Student: The target is tubulin-specific chaperone A from Porphyridium purpureum: MAAITARDLKIQTDVVRRLCKELDSYKSELHAHEEKVKQLSAEGEDEARLRQWSNVIEETRNMIPSTEARLSEAVSKLEDTLALAQTSSSSEMQKQIVETENVLERAK

The starting minibinder is: DEFRRFLQEQAAKIKEALEDLIRVLRRSGKNPEALAKAEQALKDFDIDEIVDPDAEDFFRRRYDRAYFLYQDQ

Predicted complex (target, then binder):
């Protein structure tokens, strides 16, 4: 198998890091907005506005499983690339490997 | 690589729109929640992360959310 560059590993590491951040953001947003809608409904918010909130919440809810699937795929690919990278003795690669391992640990 | 650059150009437009929205929200002072959301979106913006359509879409959704809060009817 051809050698993998540190740049190749970095690109895939950054994708996983981003997807983790995006997933966390959607989950936090969903929770916050569901609580906001309960509050607004109890305060008698306009029905058309509550419907707009419902649409926003549903959009966010739908993003979570799709982002989880993208993250799972990106993690699998990154793990394969990381295994190939272990054959390199480059100090640049070894630095990237440490970063990649940290990202993968957080993605669990 | 050309596609990634295109996406980053589109994301730069989102960043500019966020900056404009923040200026409007600060001047008006009426929507502290919308301002907080827009400021967080700008703080989280990282052009180097815009490497695929999903990344660009994530930041566009953050702008849309702040704008939704600003559009208080």
């Amino acid at each position: 198998m051809a050698a993998i560059t540190a740049r190749d590993l970095k690109i895939q590491t950054d994708v996983v890091r981003r997807l983790c951040k995006e997933l966390d953001s959607y989950k936090s947003e969903l929770h916050a907005h569901e609580e906001k809608v309960k509050q607004l409904s109890a305060e008698g918010e306009d029905e058309a506005r509550l419907r707009q909130w419902s649409n926003v919440i549903e959009e966010t809810r739908n993003m979570i499983p799709s982002t989880e699937a993208r993250l799972s795929e990106a993690v699998s690919k990154l793990e394969d690339t990381l295994a190939l990278a272990q054959t390199s003795s480059s100090s640049e690669m070894q630095k990237q490997i440490v970063e990649t391992e940290n990202v993968l640990e957080r993605a669990k | 690589d050309e596609f990634r650059r295109f996406l980053q150009e589109q994301a730069a437009k989102i960043k500019e729109a966020l900056e404009d929205l923040i200026r409007v929200l600060r001047r008006s002072g009426k929507n502290p929640e919308a301002l907080a959301k827009a400021e967080q979106a700008l703080k989280d913006f990282d052009i180097d992360e815009i490497v695929d359509p999903d990344a660009e879409d994530f930041f566009r959704r953050r702008y849309d959310r702040a704008y939704f809060l600003y559009q208080d009817q």

Tutor: All structures and binding outcomes here are predictions, with no experiment behind them.

Student: Will the target be bound less tightly after the binder replacements D52→N and R61→L?

Tutor: Yes, far less tightly, by prediction. In the starting design, loop residue D52 forms a salt bridge with target R18, while R61 in helix 3 pairs with target E59 and lies against Y26 and M63. Losing both charges plausibly hurts, but the mutant has no reliable docked structure. The starting design remains the template.

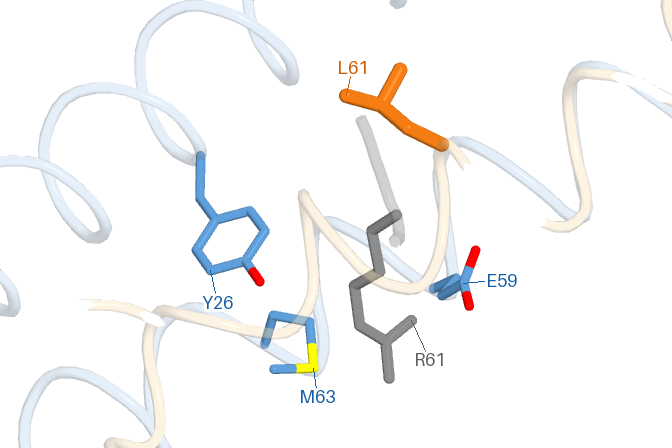
R61→L is overlaid on the template's pose beside target Y26, E59 and M63, with the old side chain gray, the new one orange and target residues blue. Only one of the repeated predictions is pictured each time, with dashes for its possible hydrogen bonds; a bond that most other predictions lack is treated as absent in the text.

Student: Which direction does binding move with D54→A and F68→N, both in helix 3?

Tutor: Sharply downward in the prediction. D54 pairs with target R70, and the F68 ring rests against target R49, Q52, W53 and V56. Alanine lacks the charge and asparagine the broad nonpolar face, which may be why the mutant cannot be placed with confidence.

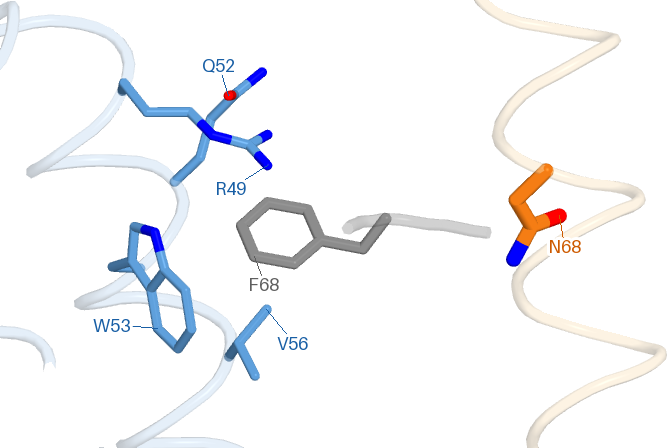
F68→N is overlaid on the template's pose near target R49, Q52, W53 and V56.

Student: Would E49→Y with F68→N tighten or loosen the grip on the target?

Tutor: Loosen it greatly, as modelled. The binder gives up the same ring, along with the salt bridge from loop residue E49 to target K21, and its placement is again uncertain. F68 is the common suspect, though neither mutant isolates it.

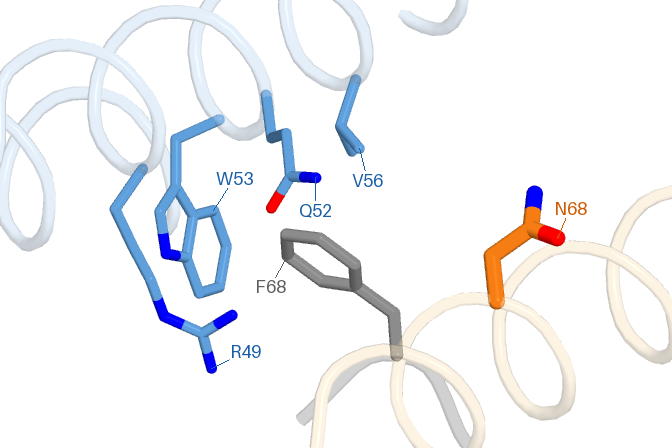
F68→N is shown with target R49, Q52, W53 and V56.

Student: Will the target be held less tightly after K37→F and R62→K?

Tutor: No, the predicted hold is far tighter. K37 in helix 2 only grazes target H33, whereas F37 lies against target E29. In helix 3, R62 hardly reaches target S25, but K62 hydrogen-bonds to it and pairs with E29, so lysine may fit this polar spot better. Binder D72 also gains a hydrogen bond to target W53. Either replacement could drive the gain, and both enter the template.

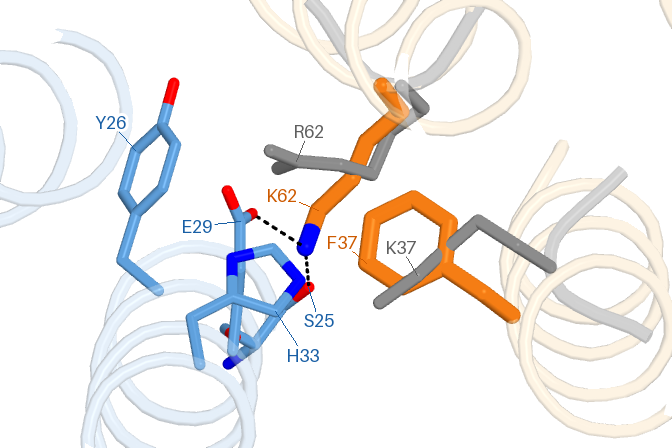
R62→K and K37→F are shown with target S25, Y26, E29 and H33.

Student: Which way does binding go with D54→E and Q71→N in helix 3?

Tutor: Upward, by prediction. The longer E54 still touches target R70 but now forms its salt bridge with R18, despite sitting near the target's acidic E22. Binder R65 adds hydrogen bonds to target T60 and the V56 backbone. Position 71 makes no lasting contact either way, so E54 is the likelier contributor. Both are carried forward.

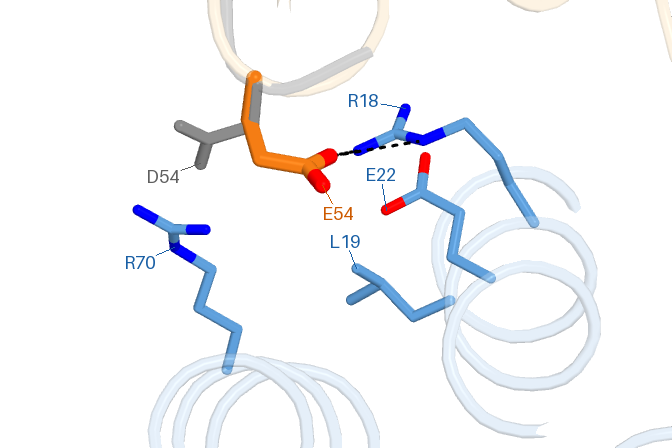
D54→E is shown with target R18, L19, E22 and R70.

Student: Would A55→G and D72→S, also in helix 3, tighten or loosen the grip?

Tutor: Neither, likely; predicted binding is about the same. Glycine gives up most of A55's packing against target R18, and serine loses D72's salt bridge to target R49 and hydrogen bond to W53. New contacts, including binder E49 pairing with target R17, may compensate. The template stays.

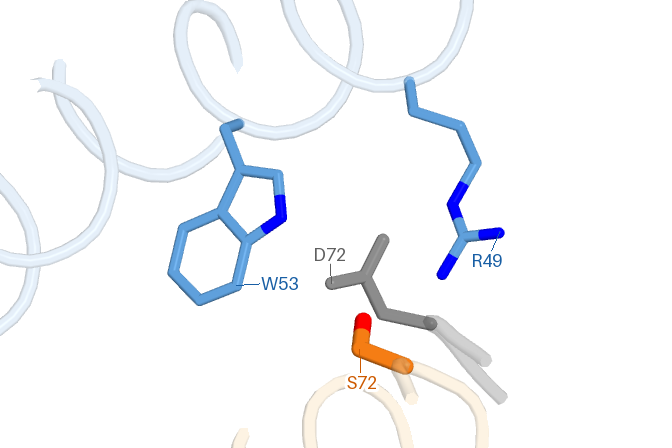
D72→S is shown with target R49 and W53.

Student: Will binding be weaker after E49→A, E54→L and F58→Y?

Tutor: Yes, it is predicted to be much weaker. A49 and L54 lose the salt bridges to target K21 and R18, respectively. In helix 3, Y58 keeps the ring's contacts with target E22, S25 and Y26 and adds a hydrogen bond to S25. Removing acids from a basic patch is a plausible cause, but the hydroxyl could also carry a cost.

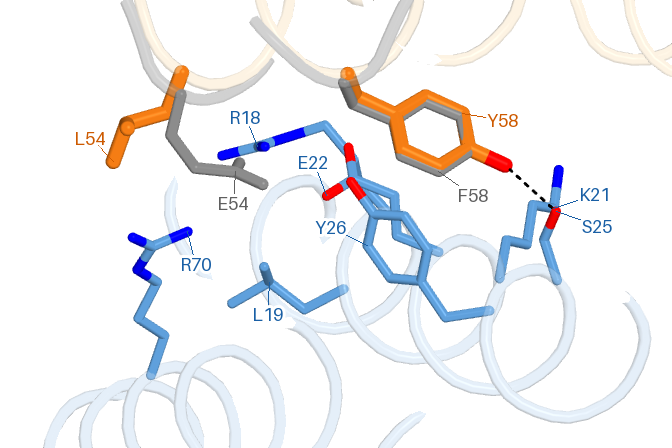
F58→Y and E54→L are shown with target R18, K21, E22, S25, Y26 and R70.

Student: Which direction does binding move with F37→H, D52→Q and D72→W?

Tutor: Downward, as computed. H37 still lies against target E29, but Q52 exchanges the salt bridge with target R18 for contact with V15. W72 spreads over target L40, R49, Q52 and W53 without aspartate's charge pairing. The added bulk apparently fails to repay what is lost.

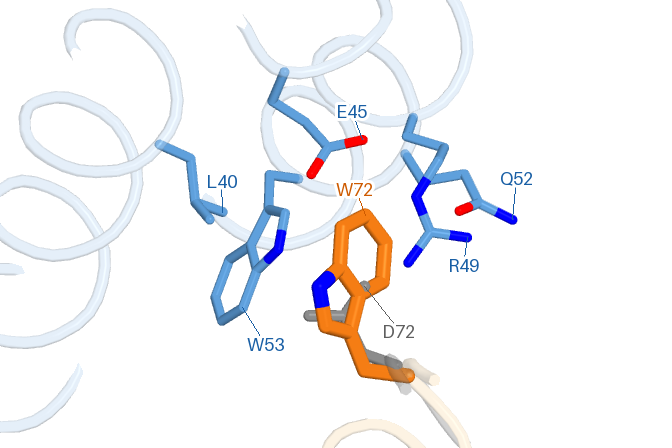
D72→W is shown with target L40, E45, R49, Q52 and W53.

Student: Would F68→G and L69→M in helix 3 tighten or loosen the hold?

Tutor: Loosen it a great deal, the prediction says. Glycine has no side chain to cover target Q52, W53 and V56, and M69 leaves leucine's place against target W53, merely brushing H33. Binder R65 and D72 lose hydrogen bonds too. This largely nonpolar patch seems to need covering.

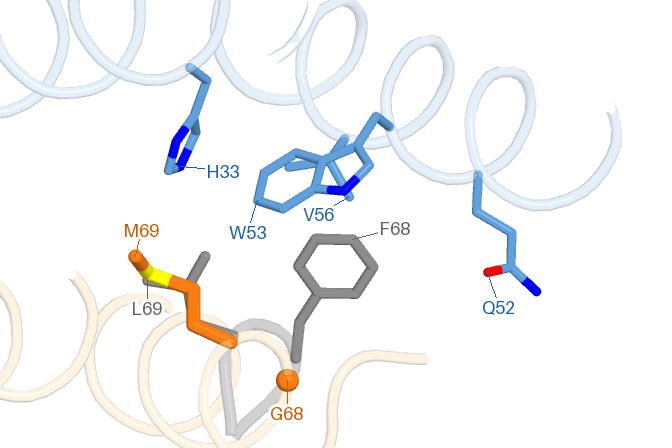
F68→G and L69→M are shown with target H33, Q52, W53 and V56.

Student: Will the target be bound less tightly after E49→R and F58→Y?

Tutor: Yes, far less tightly in the model. Arginine at binder position 49 loses the salt bridge to target K21 and brings positive charge toward a basic surface. Y58 again hydrogen-bonds to target S25. I suspect the missing acid, but both tyrosine mutants also lack E49, so the effects cannot be separated.

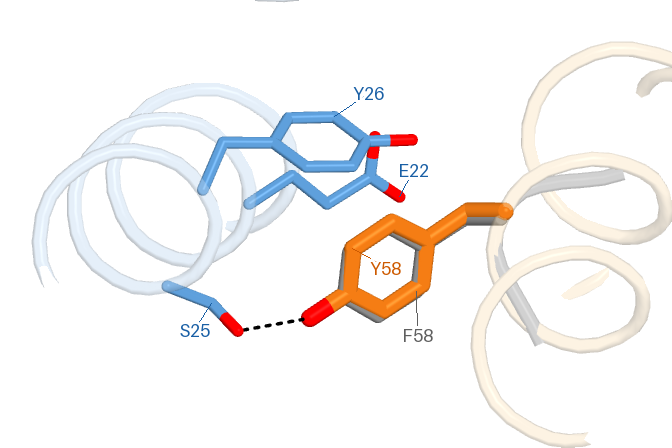
F58→Y is shown with target E22, S25 and Y26.

Student: Where does binding go with D52→Y and L69→E?

Tutor: Steeply downward, by prediction. Tyrosine cannot replace D52's charge pairing with target R18, and glutamate puts a charge where leucine meets target W53. Either could be harmful, though there is no trustworthy pose from which to read new contacts.

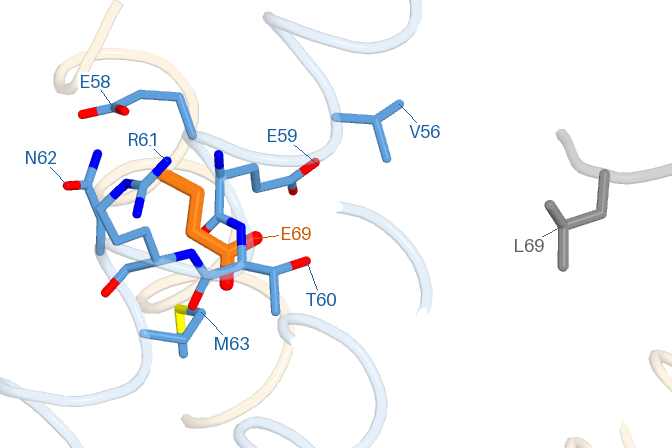
L69→E is overlaid on the template's pose, with target V56, E59, T60 and M63 among the residues drawn.

Student: Would D44→M and E54→L tighten or loosen the grip?

Tutor: Probably neither, since computed binding hardly changes. D44 in helix 2 only skims target K21, while methionine settles against K21 and S25. L54 keeps contact with target R70 but loses the bridge to R18. Either that bridge is dispensable or the new packing offsets its loss. The template is unchanged.

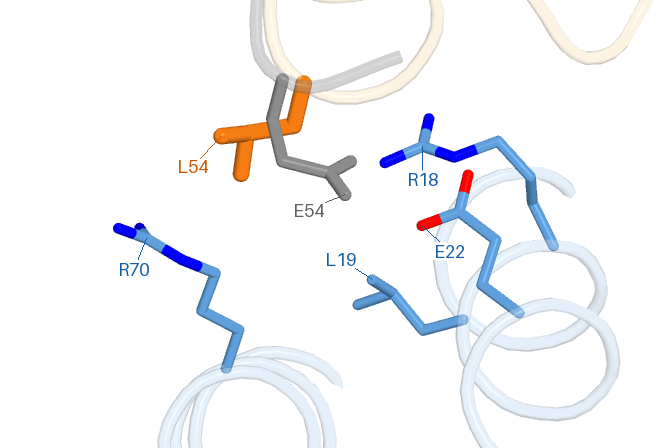
E54→L is shown with target R18, L19, E22 and R70.

Student: Will the hold be weaker after F37→D, A55→G and F68→Y?

Tutor: Yes, the expected hold is far weaker. D37 hydrogen-bonds to target H33 but places a negative charge beside E29, and G55 loses packing against target R18. Y68 makes hydrogen bonds to target Q52 and N55 while leaving W53. Charge repulsion and the lost ring contact are both reasonable explanations.

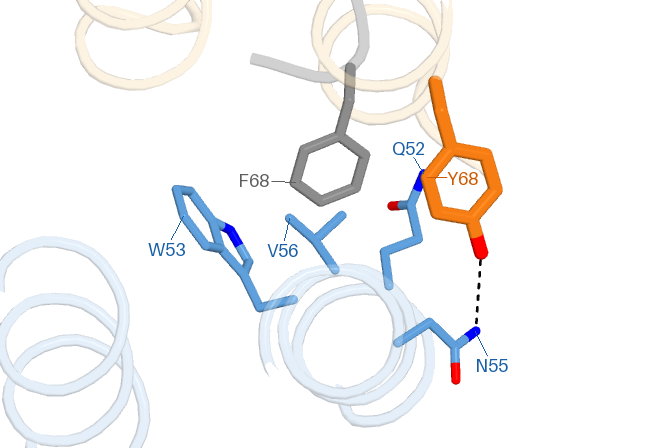
F68→Y is shown with target Q52, W53, N55 and V56.

Student: Which direction does binding move with R4→I, A55→G and L69→I?

Tutor: Upward, as modelled. I4 in helix 1 makes no lasting contact, but it removes a positive charge near target R7. G55 and I69 touch target R18 and W53, respectively, less than their predecessors do, so their own contacts don't explain the gain. Binder E49, however, now reaches target D14 and pairs with R17. Reduced repulsion and a better seated loop may both help. All three replacements join the template.

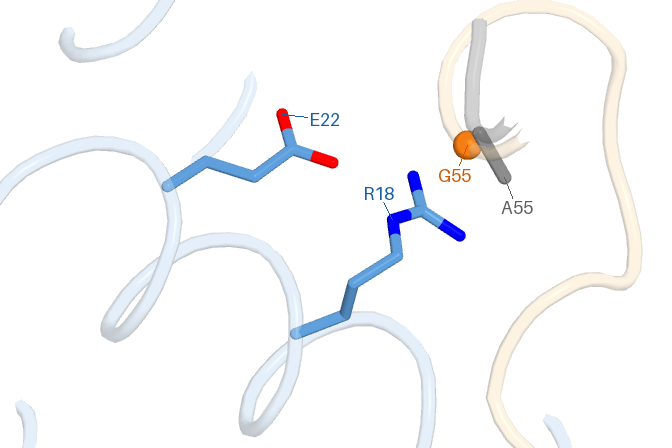
A55→G is shown with target R18 and E22.

Student: Would D1→S and D72→L tighten or loosen the grip?

Tutor: Loosen it, by prediction. At the binder's N-terminus, serine loses D1's salt bridge to target R7. L72 still lies against target W53 but loses the hydrogen bond to it and the salt bridge to R49. Since serine at 72 is tolerated in an earlier mutant, the cost may come from position 1 or from leucine's nonpolar bulk.

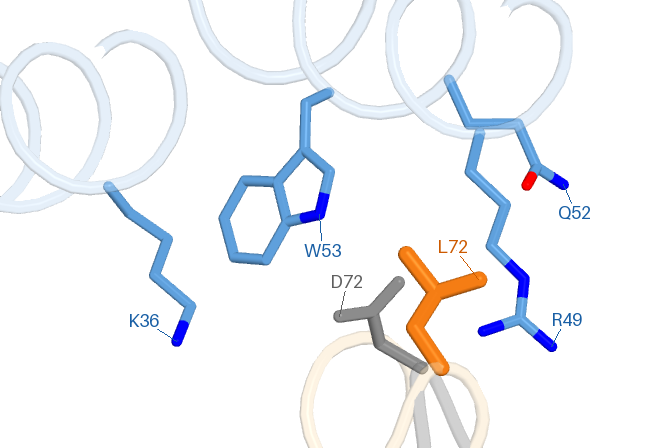
D72→L is shown with target K36, R49, Q52 and W53.

Student: Will the target be bound less tightly after D44→E and K62→I?

Tutor: Yes, much less tightly, as computed. E44 preserves a backbone hydrogen bond with target K21, whereas I62 loses lysine's hydrogen bond to target S25 and salt bridge to E29. That points to position 62, where a branched, nonpolar side chain cannot satisfy those polar partners.

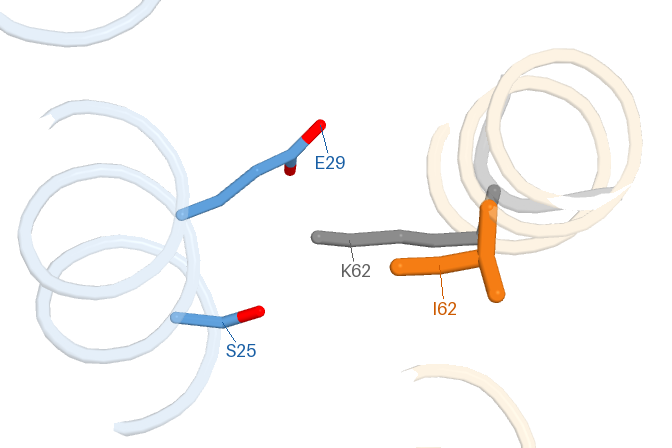
K62→I is shown with target S25 and E29.

Student: Which design is best overall?

Tutor: The template carrying R4→I, K37→F, D54→E, A55→G, R62→K, L69→I and Q71→N. It has a confidently modelled interface and is predicted to bind far better than the start: DEFIRFLQEQAAKIKEALEDLIRVLRRSGKNPEALAFAEQALKDFDIDEIVDPEGEDFFRRKYDRAYFIYNDQ

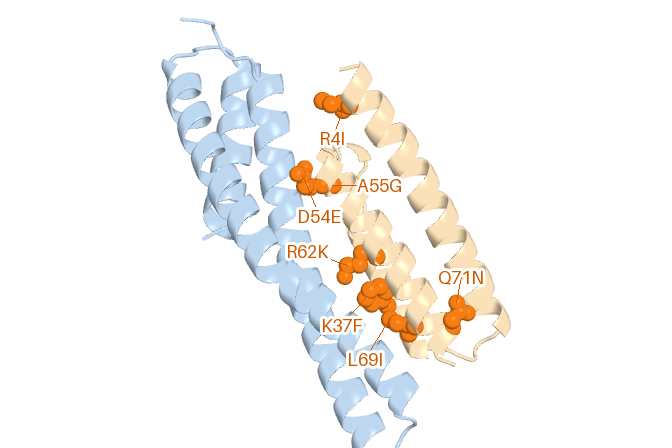
The whole final complex shows the target in pale blue and the binder in pale orange, with side chains that differ from the start as orange spheres.

Student: What does this target want from a binder?

Tutor: The predictions favor an interface carried by helix 3 and the loop before it, although the replacements come in groups, so individual roles are inferred. In the loop, they favor acids: binder E49 and D52 face the target's basic R17, R18 and K21.

Along helix 3, they favor lysine at 62 for target S25 and E29, and phenylalanine at 68 over target Q52, W53 and V56. Binder F58 covers target E22, S25 and Y26, while F37 from helix 2 lies against target E29. Binder R65 pairs with target E29 and E59, though no mutant tests it. A small polar residue seems to suit binder position 72, and positions 54 and 55 allow some variety.

The predictions disfavor mutants that remove the loop's acids, put nonpolar residues at binder positions 61 or 62, place acids at 37 or 69, or replace either F58 or F68, even with tyrosine and its extra hydrogen bonding.